Student: The target is Elongin-B, with this sequence: LQASALSVYLMIRRHKTTIFVEAQESSTVLELKLMVEGLLQRPPEQQRLYKNDQLLEDGKTLGECGFTRHTALPHAPATVGLAFGKDAAFEALCIEP

The starting antibody Fv, with its heavy chain (HC) and light chain (LC) each numbered sequentially, is: VH: QVQLQESGPGLVKPSETLSLTCTVSGFSIDQYFWHWVRQAPGKGLEWLGVIQPEGNTYYNTPFTSRLTISVDTSKNQFSLKLSSVTAADTAVYYCAREYGSYFDHWGQGTLVTVSS VL: EIVLTQSPDFQSVTPKEKVTITCRASQSIYNFLHWYQQKPDQSPKLLIKHASRLVSGIPSRFSGSGSGTDFTLTINSLEAEDAATYYCQQNRKTPFTFGQGTKLEIK

Folding the sequences together gives this model.
Amino acid sequence: LQASALSVYLMIRRHKTTIFVEAQESSTVLELKLMVEGLLQRPPEQQRLYKNDQLLEDGKTLGECGFTRHTALPHAPATVGLAFGKDAAFEALCIEP
Amino acid sequence: QVQLQESGPGLVKPSETLSLTCTVSGFSIDQYFWHWVRQAPGKGLEWLGVIQPEGNTYYNTPFTSRLTISVDTSKNQFSLKLSSVTAADTAVYYCAREYGSYFDHWGQGTLVTVSS
Amino acid sequence: EIVLTQSPDFQSVTPKEKVTITCRASQSIYNFLHWYQQKPDQSPKLLIKHASRLVSGIPSRFSGSGSGTDFTLTINSLEAEDAATYYCQQNRKTPFTFGQGTKLEIK
């Protein structure tokens, strides 16, 4: 099916937490933050998402950020780093093993 | 390959505590969000609550004083305790895995009857 | 909390006809709306995730649409095996909620 061929599989990681999610290449970073809000009860303005050390912009698609169906696989999901903050006082990105 | 199986007593007396366990196979329980959902006979689905991998919980409003959801990672299980039950708590109880947003795996359900 | 209201509550349908079930949310839930099918004495089964994304293995006669507050599940050509109760569910905010259900029967 065409929709499943566009899926990307992600690990959203912060500290000791890992959350497995499925999204699409066409999903925006903001949409991913909304998903995180449903899971962790922190609104998008209190979130920073990262690919490696690169801060991701809300308006970019996951595909534009380099998450593709070829690199973010069900059995080998790609990592999205997560940091929380409030009033621009964000914690440093920290992913524990 | 993921399988969820509810277990516990099928009959509970009023005012006592309903206690159920969901045994998970095929995945490590500390990597997903785990839910309890119930369905009274002939009625719709009712979300009860969720436990996160680190032990944080969120409960549906009517249950905040009576419901406890816990996890035992060594047994790959999570559990429900609902105190002070009445006949209104008679239902089929399901455990479910949340994959990011949606419930992709459900247990078979277990009927719990609250009766003298 | 977010209330999901389904329509209709019940529908008796002739095989091969198109069936439309709606779900309305009391506030915007973006696309965090999922559809489940439940046959008698069975657990719910996920059909559609994120309003419109068909789950692998689900027949293509099922489709979903909508965003925000108004959502639709469509069965293009009803089969006898589709007789079931259908639920929408939101996970935009806790408490997570289900619609009251729509029961489909075959005439």

Tutor: All the structures and outcomes here are computed predictions, untested by experiment.

Student: Would the LC T94N mutant be a stronger or a weaker candidate for binding the target?

Tutor: Neither; it is predicted to be about equivalent. In CDR-L3, asparagine rests against target Q41 much as threonine does. A hydrogen bond from HC Q52 to the backbone of target L39 disappears at no evident cost. The starting design remains the incumbent, our best so far.

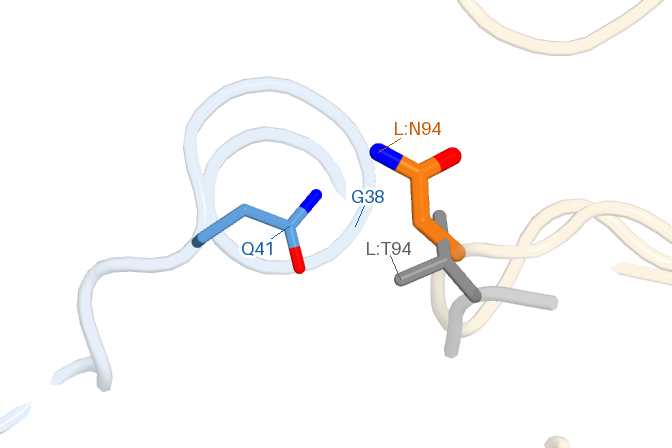
LC T94N is shown with the old side chain in gray, the new one in orange, and target G38 and Q41 in blue. Dashes in these pictures mark polar contacts in a single prediction; a bond that most other predictions lack is treated as absent in the text.

Student: Is binding increased, decreased or unchanged with HC Y58N?

Tutor: Increased, by prediction, so this becomes the incumbent. The CDR-H2 tyrosine lies against target Q41, which asparagine only grazes. HC E98 gains contact with target L39, while hydrogen bonds from HC Q52 to target L39 and LC R53 to target S7 go. A smaller polar residue may suit this loop of the target better.

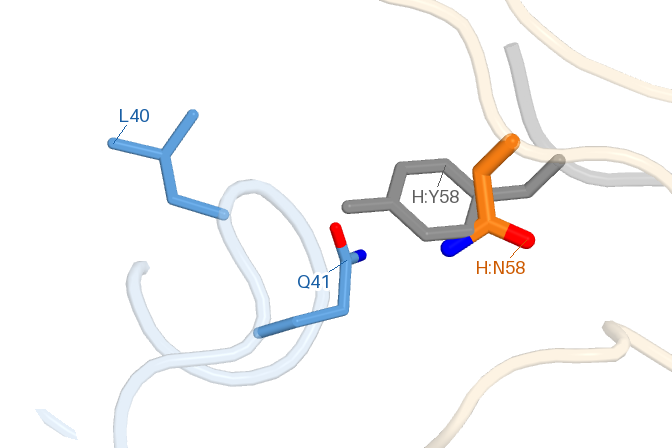
HC Y58N is shown beside target L40 and Q41.

Student: Would HC G100A be a gain or a loss for binding?

Tutor: A large predicted loss. This CDR-H3 glycine forms a backbone-to-backbone hydrogen bond with F20, in a target strand. With alanine, the antibody cannot be placed reliably, so there are no new contacts to explain why one methyl group costs so much.

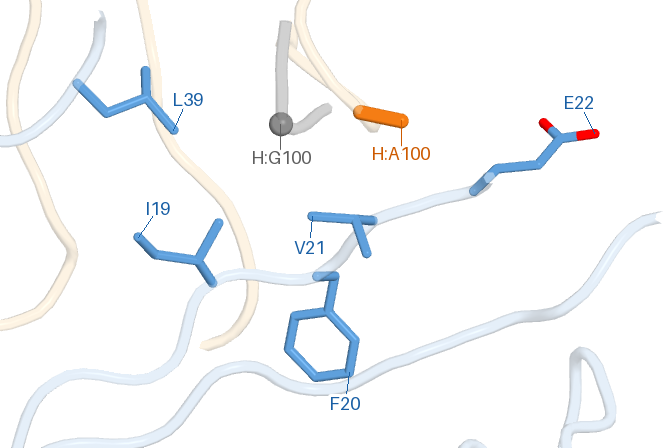
HC G100A is shown with target I19, F20, V21, E22 and L39.

Student: Does LC F32M strengthen the antibody's hold on the target?

Tutor: No, modelled binding gets much weaker. The CDR-L1 phenylalanine sits against L34 and M35 on a target helix, and the mutant has no dependable pose. Methionine is also hydrophobic, but its flexible chain may be a poor substitute for a flat ring.

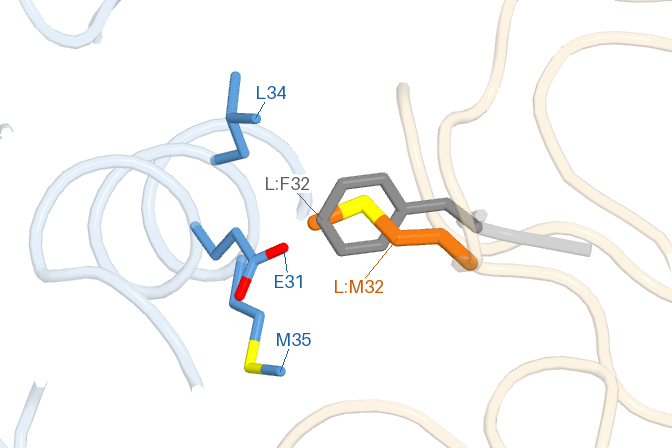
LC F32M is shown with target E31, L34 and M35.

Student: What's LC Y30F likely to do to binding?

Tutor: Likely diminish it sharply, the prediction says. This CDR-L1 tyrosine leans on target L34. Phenylalanine keeps the ring, yet the binding mode becomes uncertain. That suggests the hydroxyl matters, although the contacts show no partner for it.

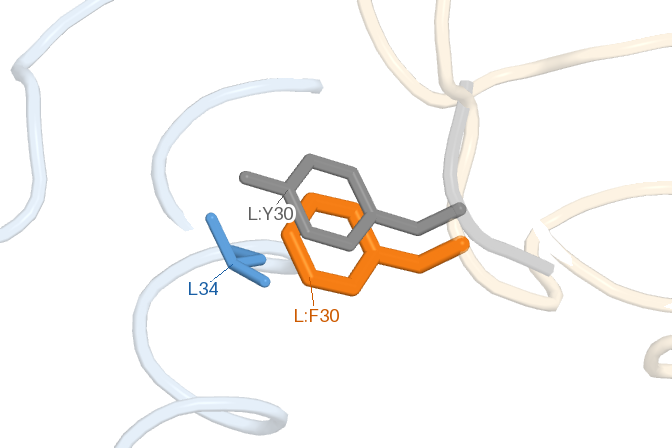
LC Y30F is shown next to target L34.

Student: Does LC Y30Q bind more tightly or more loosely than the incumbent?

Tutor: Far more loosely, as modelled. Glutamine offers a polar group but no ring to lay against target L34, and no convincing complex emerges. Taken with phenylalanine, this suggests the position needs both features of tyrosine.

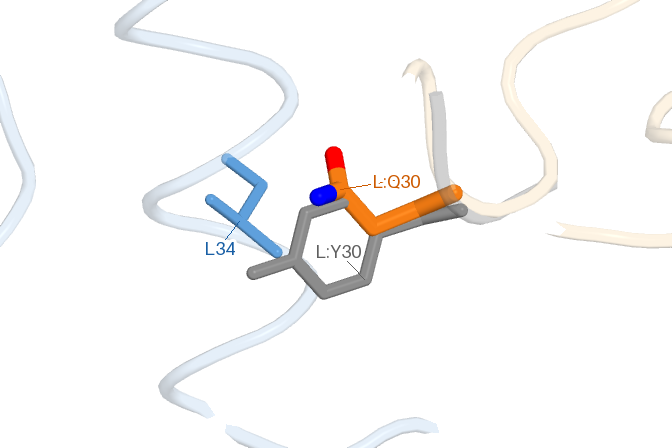
LC Y30Q is shown next to target L34.

Student: Would LC T94L make a stronger or a weaker candidate?

Tutor: Weaker, the prediction suggests. In the incumbent, threonine only brushes target G38 and Q41. Leucine presses against Q41, and LC F96 gains contact with target L39, so the contacts alone don't explain the decline. Since asparagine is tolerated, this spot beside a glutamine may prefer a polar side chain.

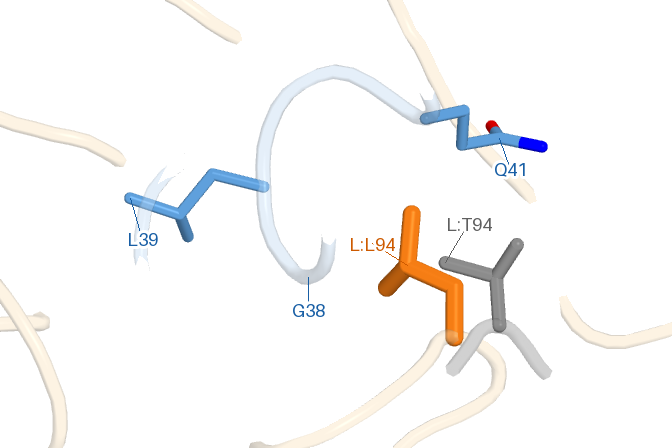
LC T94L is shown with target G38, L39 and Q41.

Student: How would you classify the effect of LC R92M on binding?

Tutor: Greatly decreased, in the computed result. The CDR-L3 arginine forms a salt bridge with E37 on the target helix. Methionine is long but uncharged, and the mutant finds no trustworthy placement. Losing the charge pair is a plausible cause.

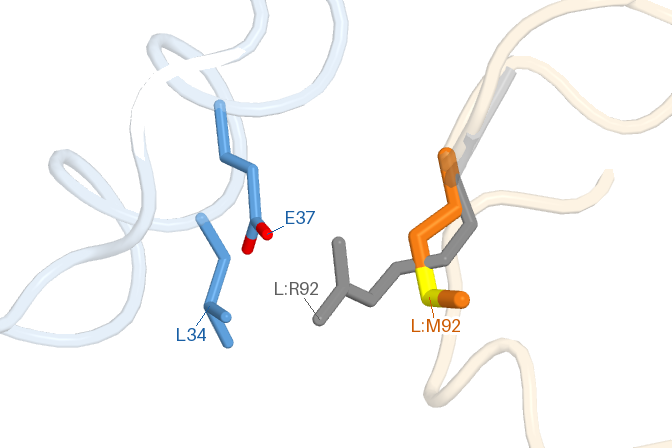
LC R92M is laid onto the earlier design's pose, near target L34 and E37.

Student: Would LC N31L be a gain or a loss?

Tutor: A heavy loss is predicted. This CDR-L1 asparagine hardly reaches target E31, yet with leucine the arrangement of the complex is unresolved. So slight a contact doesn't explain that; perhaps asparagine helps shape the loop carrying LC Y30 and F32.

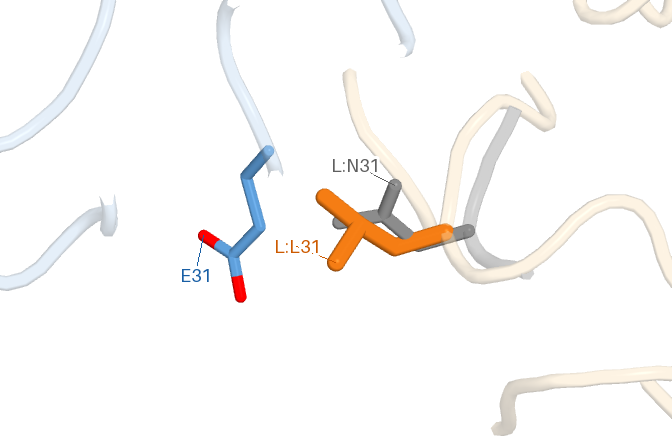
LC N31L is shown near target E31.

Student: Does HC Y99F strengthen the hold on the target?

Tutor: No, expected binding gets far weaker. The CDR-H3 tyrosine lies along target F20, V21 and E22, and without its hydroxyl the antibody's position is in doubt. No hydrogen bond is assigned to that group, so the reason is unclear.

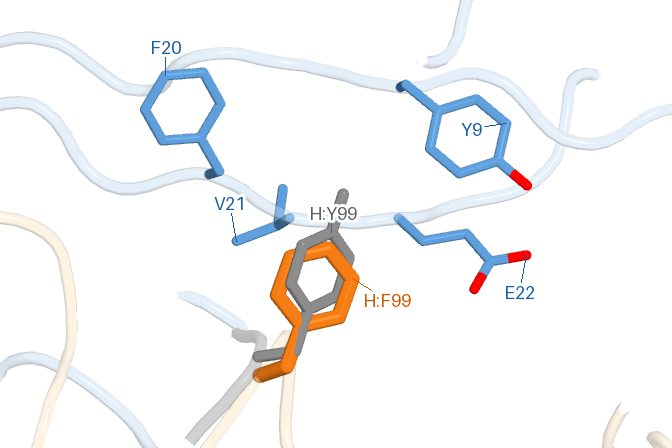
HC Y99F is shown with target Y9, F20, V21 and E22.

Student: What's LC F32S likely to do?

Tutor: It is predicted to diminish binding greatly. Small, polar serine replaces the ring covering target L34 and M35, and no reliable pose results. With methionine also failing, this hydrophobic patch appears to want an aromatic partner.

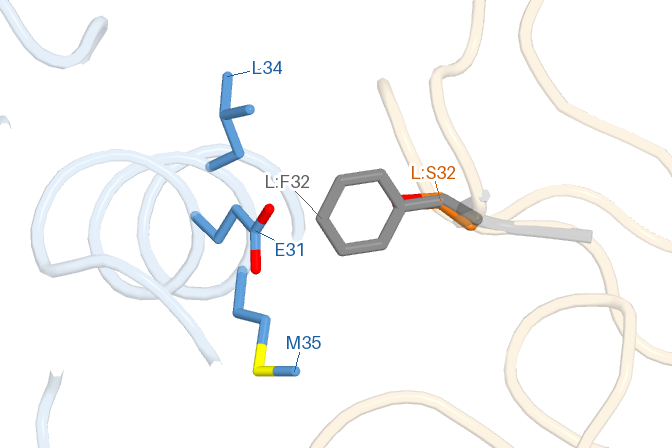
LC F32S is shown with target E31, L34 and M35.

Student: Does HC G100S bind more tightly or more loosely than the incumbent?

Tutor: Far more tightly, by prediction, and it joins HC Y58N in the incumbent. Serine keeps glycine's backbone hydrogen bond with target F20, nestles against V21 and E22, and adds a hydrogen bond to the E22 backbone. HC F33 also reaches target T17, while HC Y99 gives up target V21. Given alanine's result, a side chain here may pay off only if it can hydrogen bond to the strand.

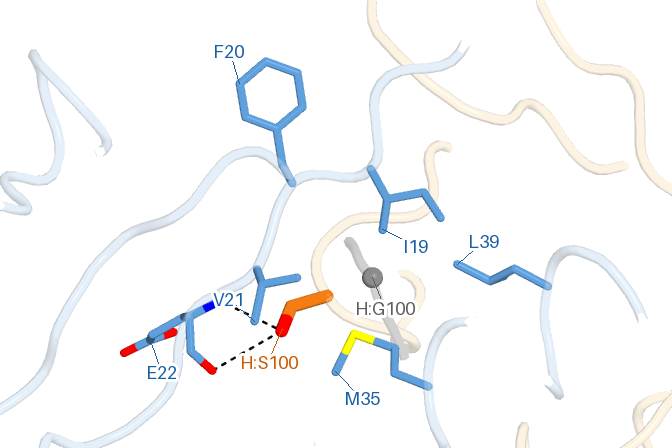
HC G100S is shown with target I19, F20, V21, E22, M35 and L39.

Student: Would LC N91S be a stronger or a weaker candidate?

Tutor: Stronger, it seems from the prediction, and the incumbent takes on this change too. Both asparagine and serine at this CDR-L3 position merely skim target G38, but LC F96 now meets target L39. The smaller residue may help indirectly, by letting the loop settle against the helix.

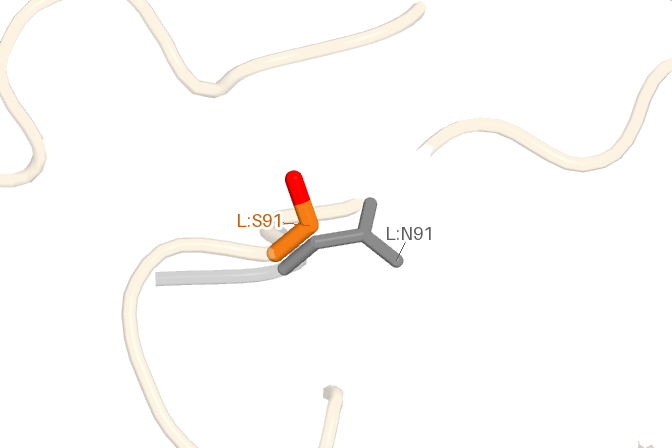
LC N91S is shown with no target residue close enough to be drawn.

Student: Is binding increased, decreased or unchanged with LC R92P?

Tutor: Sharply decreased, as computed. Proline contacts target M35, G38 and L39, but the salt bridge to E37 is gone. So are the contacts of HC F33 with target T17 and HC E98 with target L39, along with a hydrogen bond that HC N58 makes to target Q41 in the incumbent. Besides removing the charge, proline may shift how the antibody sits.

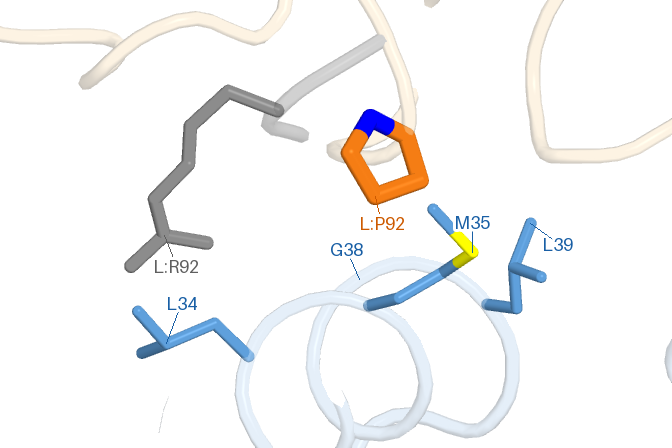
LC R92P is shown with the old binder laid onto the new pose, near target L34, M35, G38 and L39.

Student: Would HC S100N be a gain or a loss?

Tutor: A predicted loss. Asparagine keeps serine's contacts with target F20, V21 and E22, but HC Y102 loses its hydrogen bond to target E22 and LC R53 leaves target Q24. New hydrogen bonds from HC Q52 to target T17 and LC T94 to target Q41 apparently don't compensate. The larger side chain may disturb its neighbours.

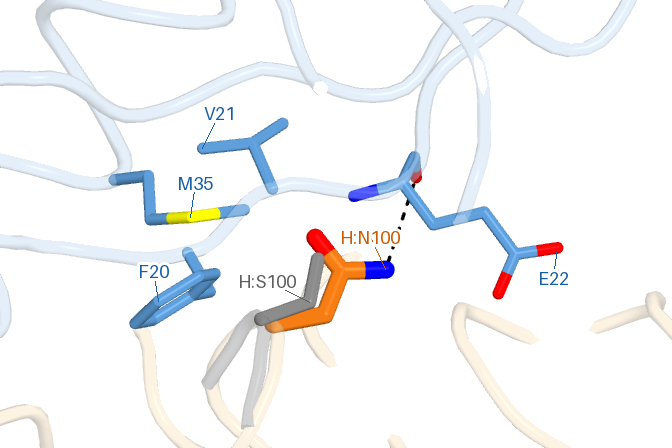
HC S100N is shown with target F20, V21, E22 and M35.

Student: Does HC F33L strengthen the antibody's hold?

Tutor: No, modelled binding gets weaker. The CDR-H1 phenylalanine spans target T17 and I19 on the strand and L39 and L40 on the helix. Leucine retains only L39, and LC R53 loses contact with target Q24. Bridging strand and helix probably takes the broader ring.

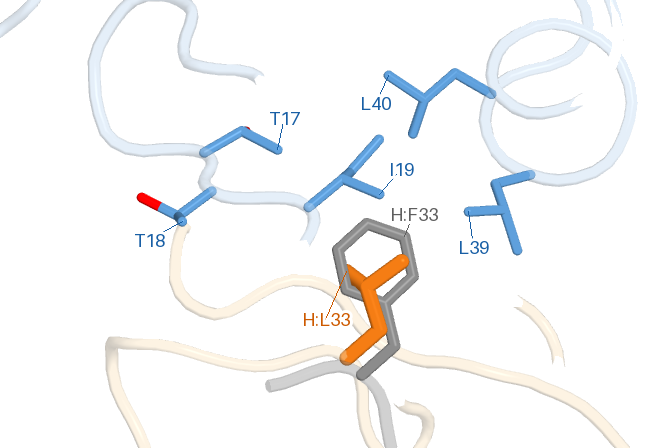
HC F33L is shown with target T17, T18, I19, L39 and L40.

Student: What's LC R92I likely to do to binding?

Tutor: Likely diminish it, according to the prediction. Isoleucine trades the salt bridge with target E37 for contact with L34. HC Q52 gains a hydrogen bond to target T17 and LC F32 meets target E31, while LC R53 loses its hydrogen bond to target S7. Methionine, proline and isoleucine all fall short, which points to the positive charge.

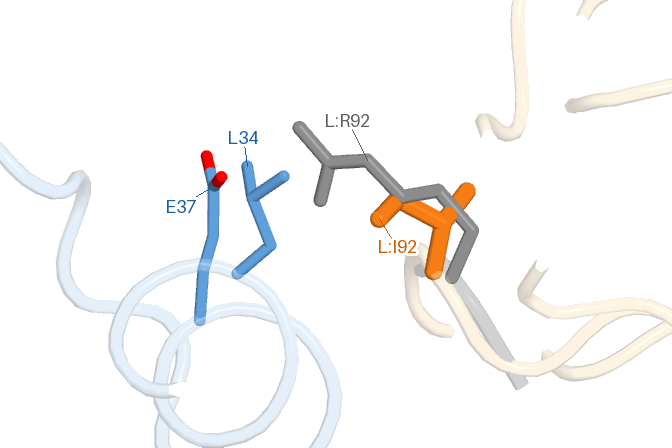
LC R92I is shown with target L34 and E37.

Student: Which design ranks highest overall?

Tutor: HC Y58N + HC G100S + LC N91S, which is predicted to bind far better than the start and has a confidently modelled interface. Its sequence is: VH: QVQLQESGPGLVKPSETLSLTCTVSGFSIDQYFWHWVRQAPGKGLEWLGVIQPEGNTNYNTPFTSRLTISVDTSKNQFSLKLSSVTAADTAVYYCAREYSSYFDHWGQGTLVTVSS VL: EIVLTQSPDFQSVTPKEKVTITCRASQSIYNFLHWYQQKPDQSPKLLIKHASRLVSGIPSRFSGSGSGTDFTLTINSLEAEDAATYYCQQSRKTPFTFGQGTKLEIK

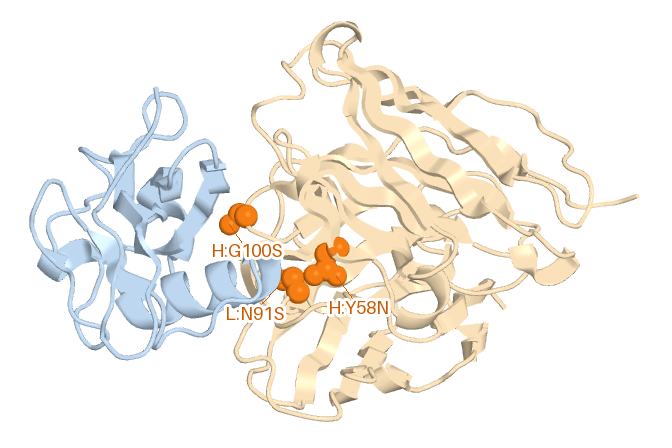
The whole final complex is shown with the target in pale blue, the binder in pale orange, and the side chains that differ from the start as orange spheres.

Student: What does this target want from a binder?

Tutor: Along the target strand, the predictions favor a small hydrogen-bonding residue at HC 100, with serine best among those tried, and tyrosine at HC 99 against target F20. Target E22 is met by HC Y102 and by salt bridges from LC K49 and R53, though no mutant tests those positions directly.

On the helix, they favor aromatic rings: LC Y30 on target L34, LC F32 on target L34 and M35, and HC F33 reaching from target L39 and L40 to the strand. They also favor arginine at LC 92 opposite target E37, and compact polar residues at HC 58, LC 91 and LC 94.

They argue against replacing those rings with non-aromatic side chains, removing the hydroxyl of LC Y30 or HC Y99, or giving up the charge at LC 92 for hydrophobic contact. Alanine at HC 100 and leucine at LC 31 or LC 94 are also disfavored.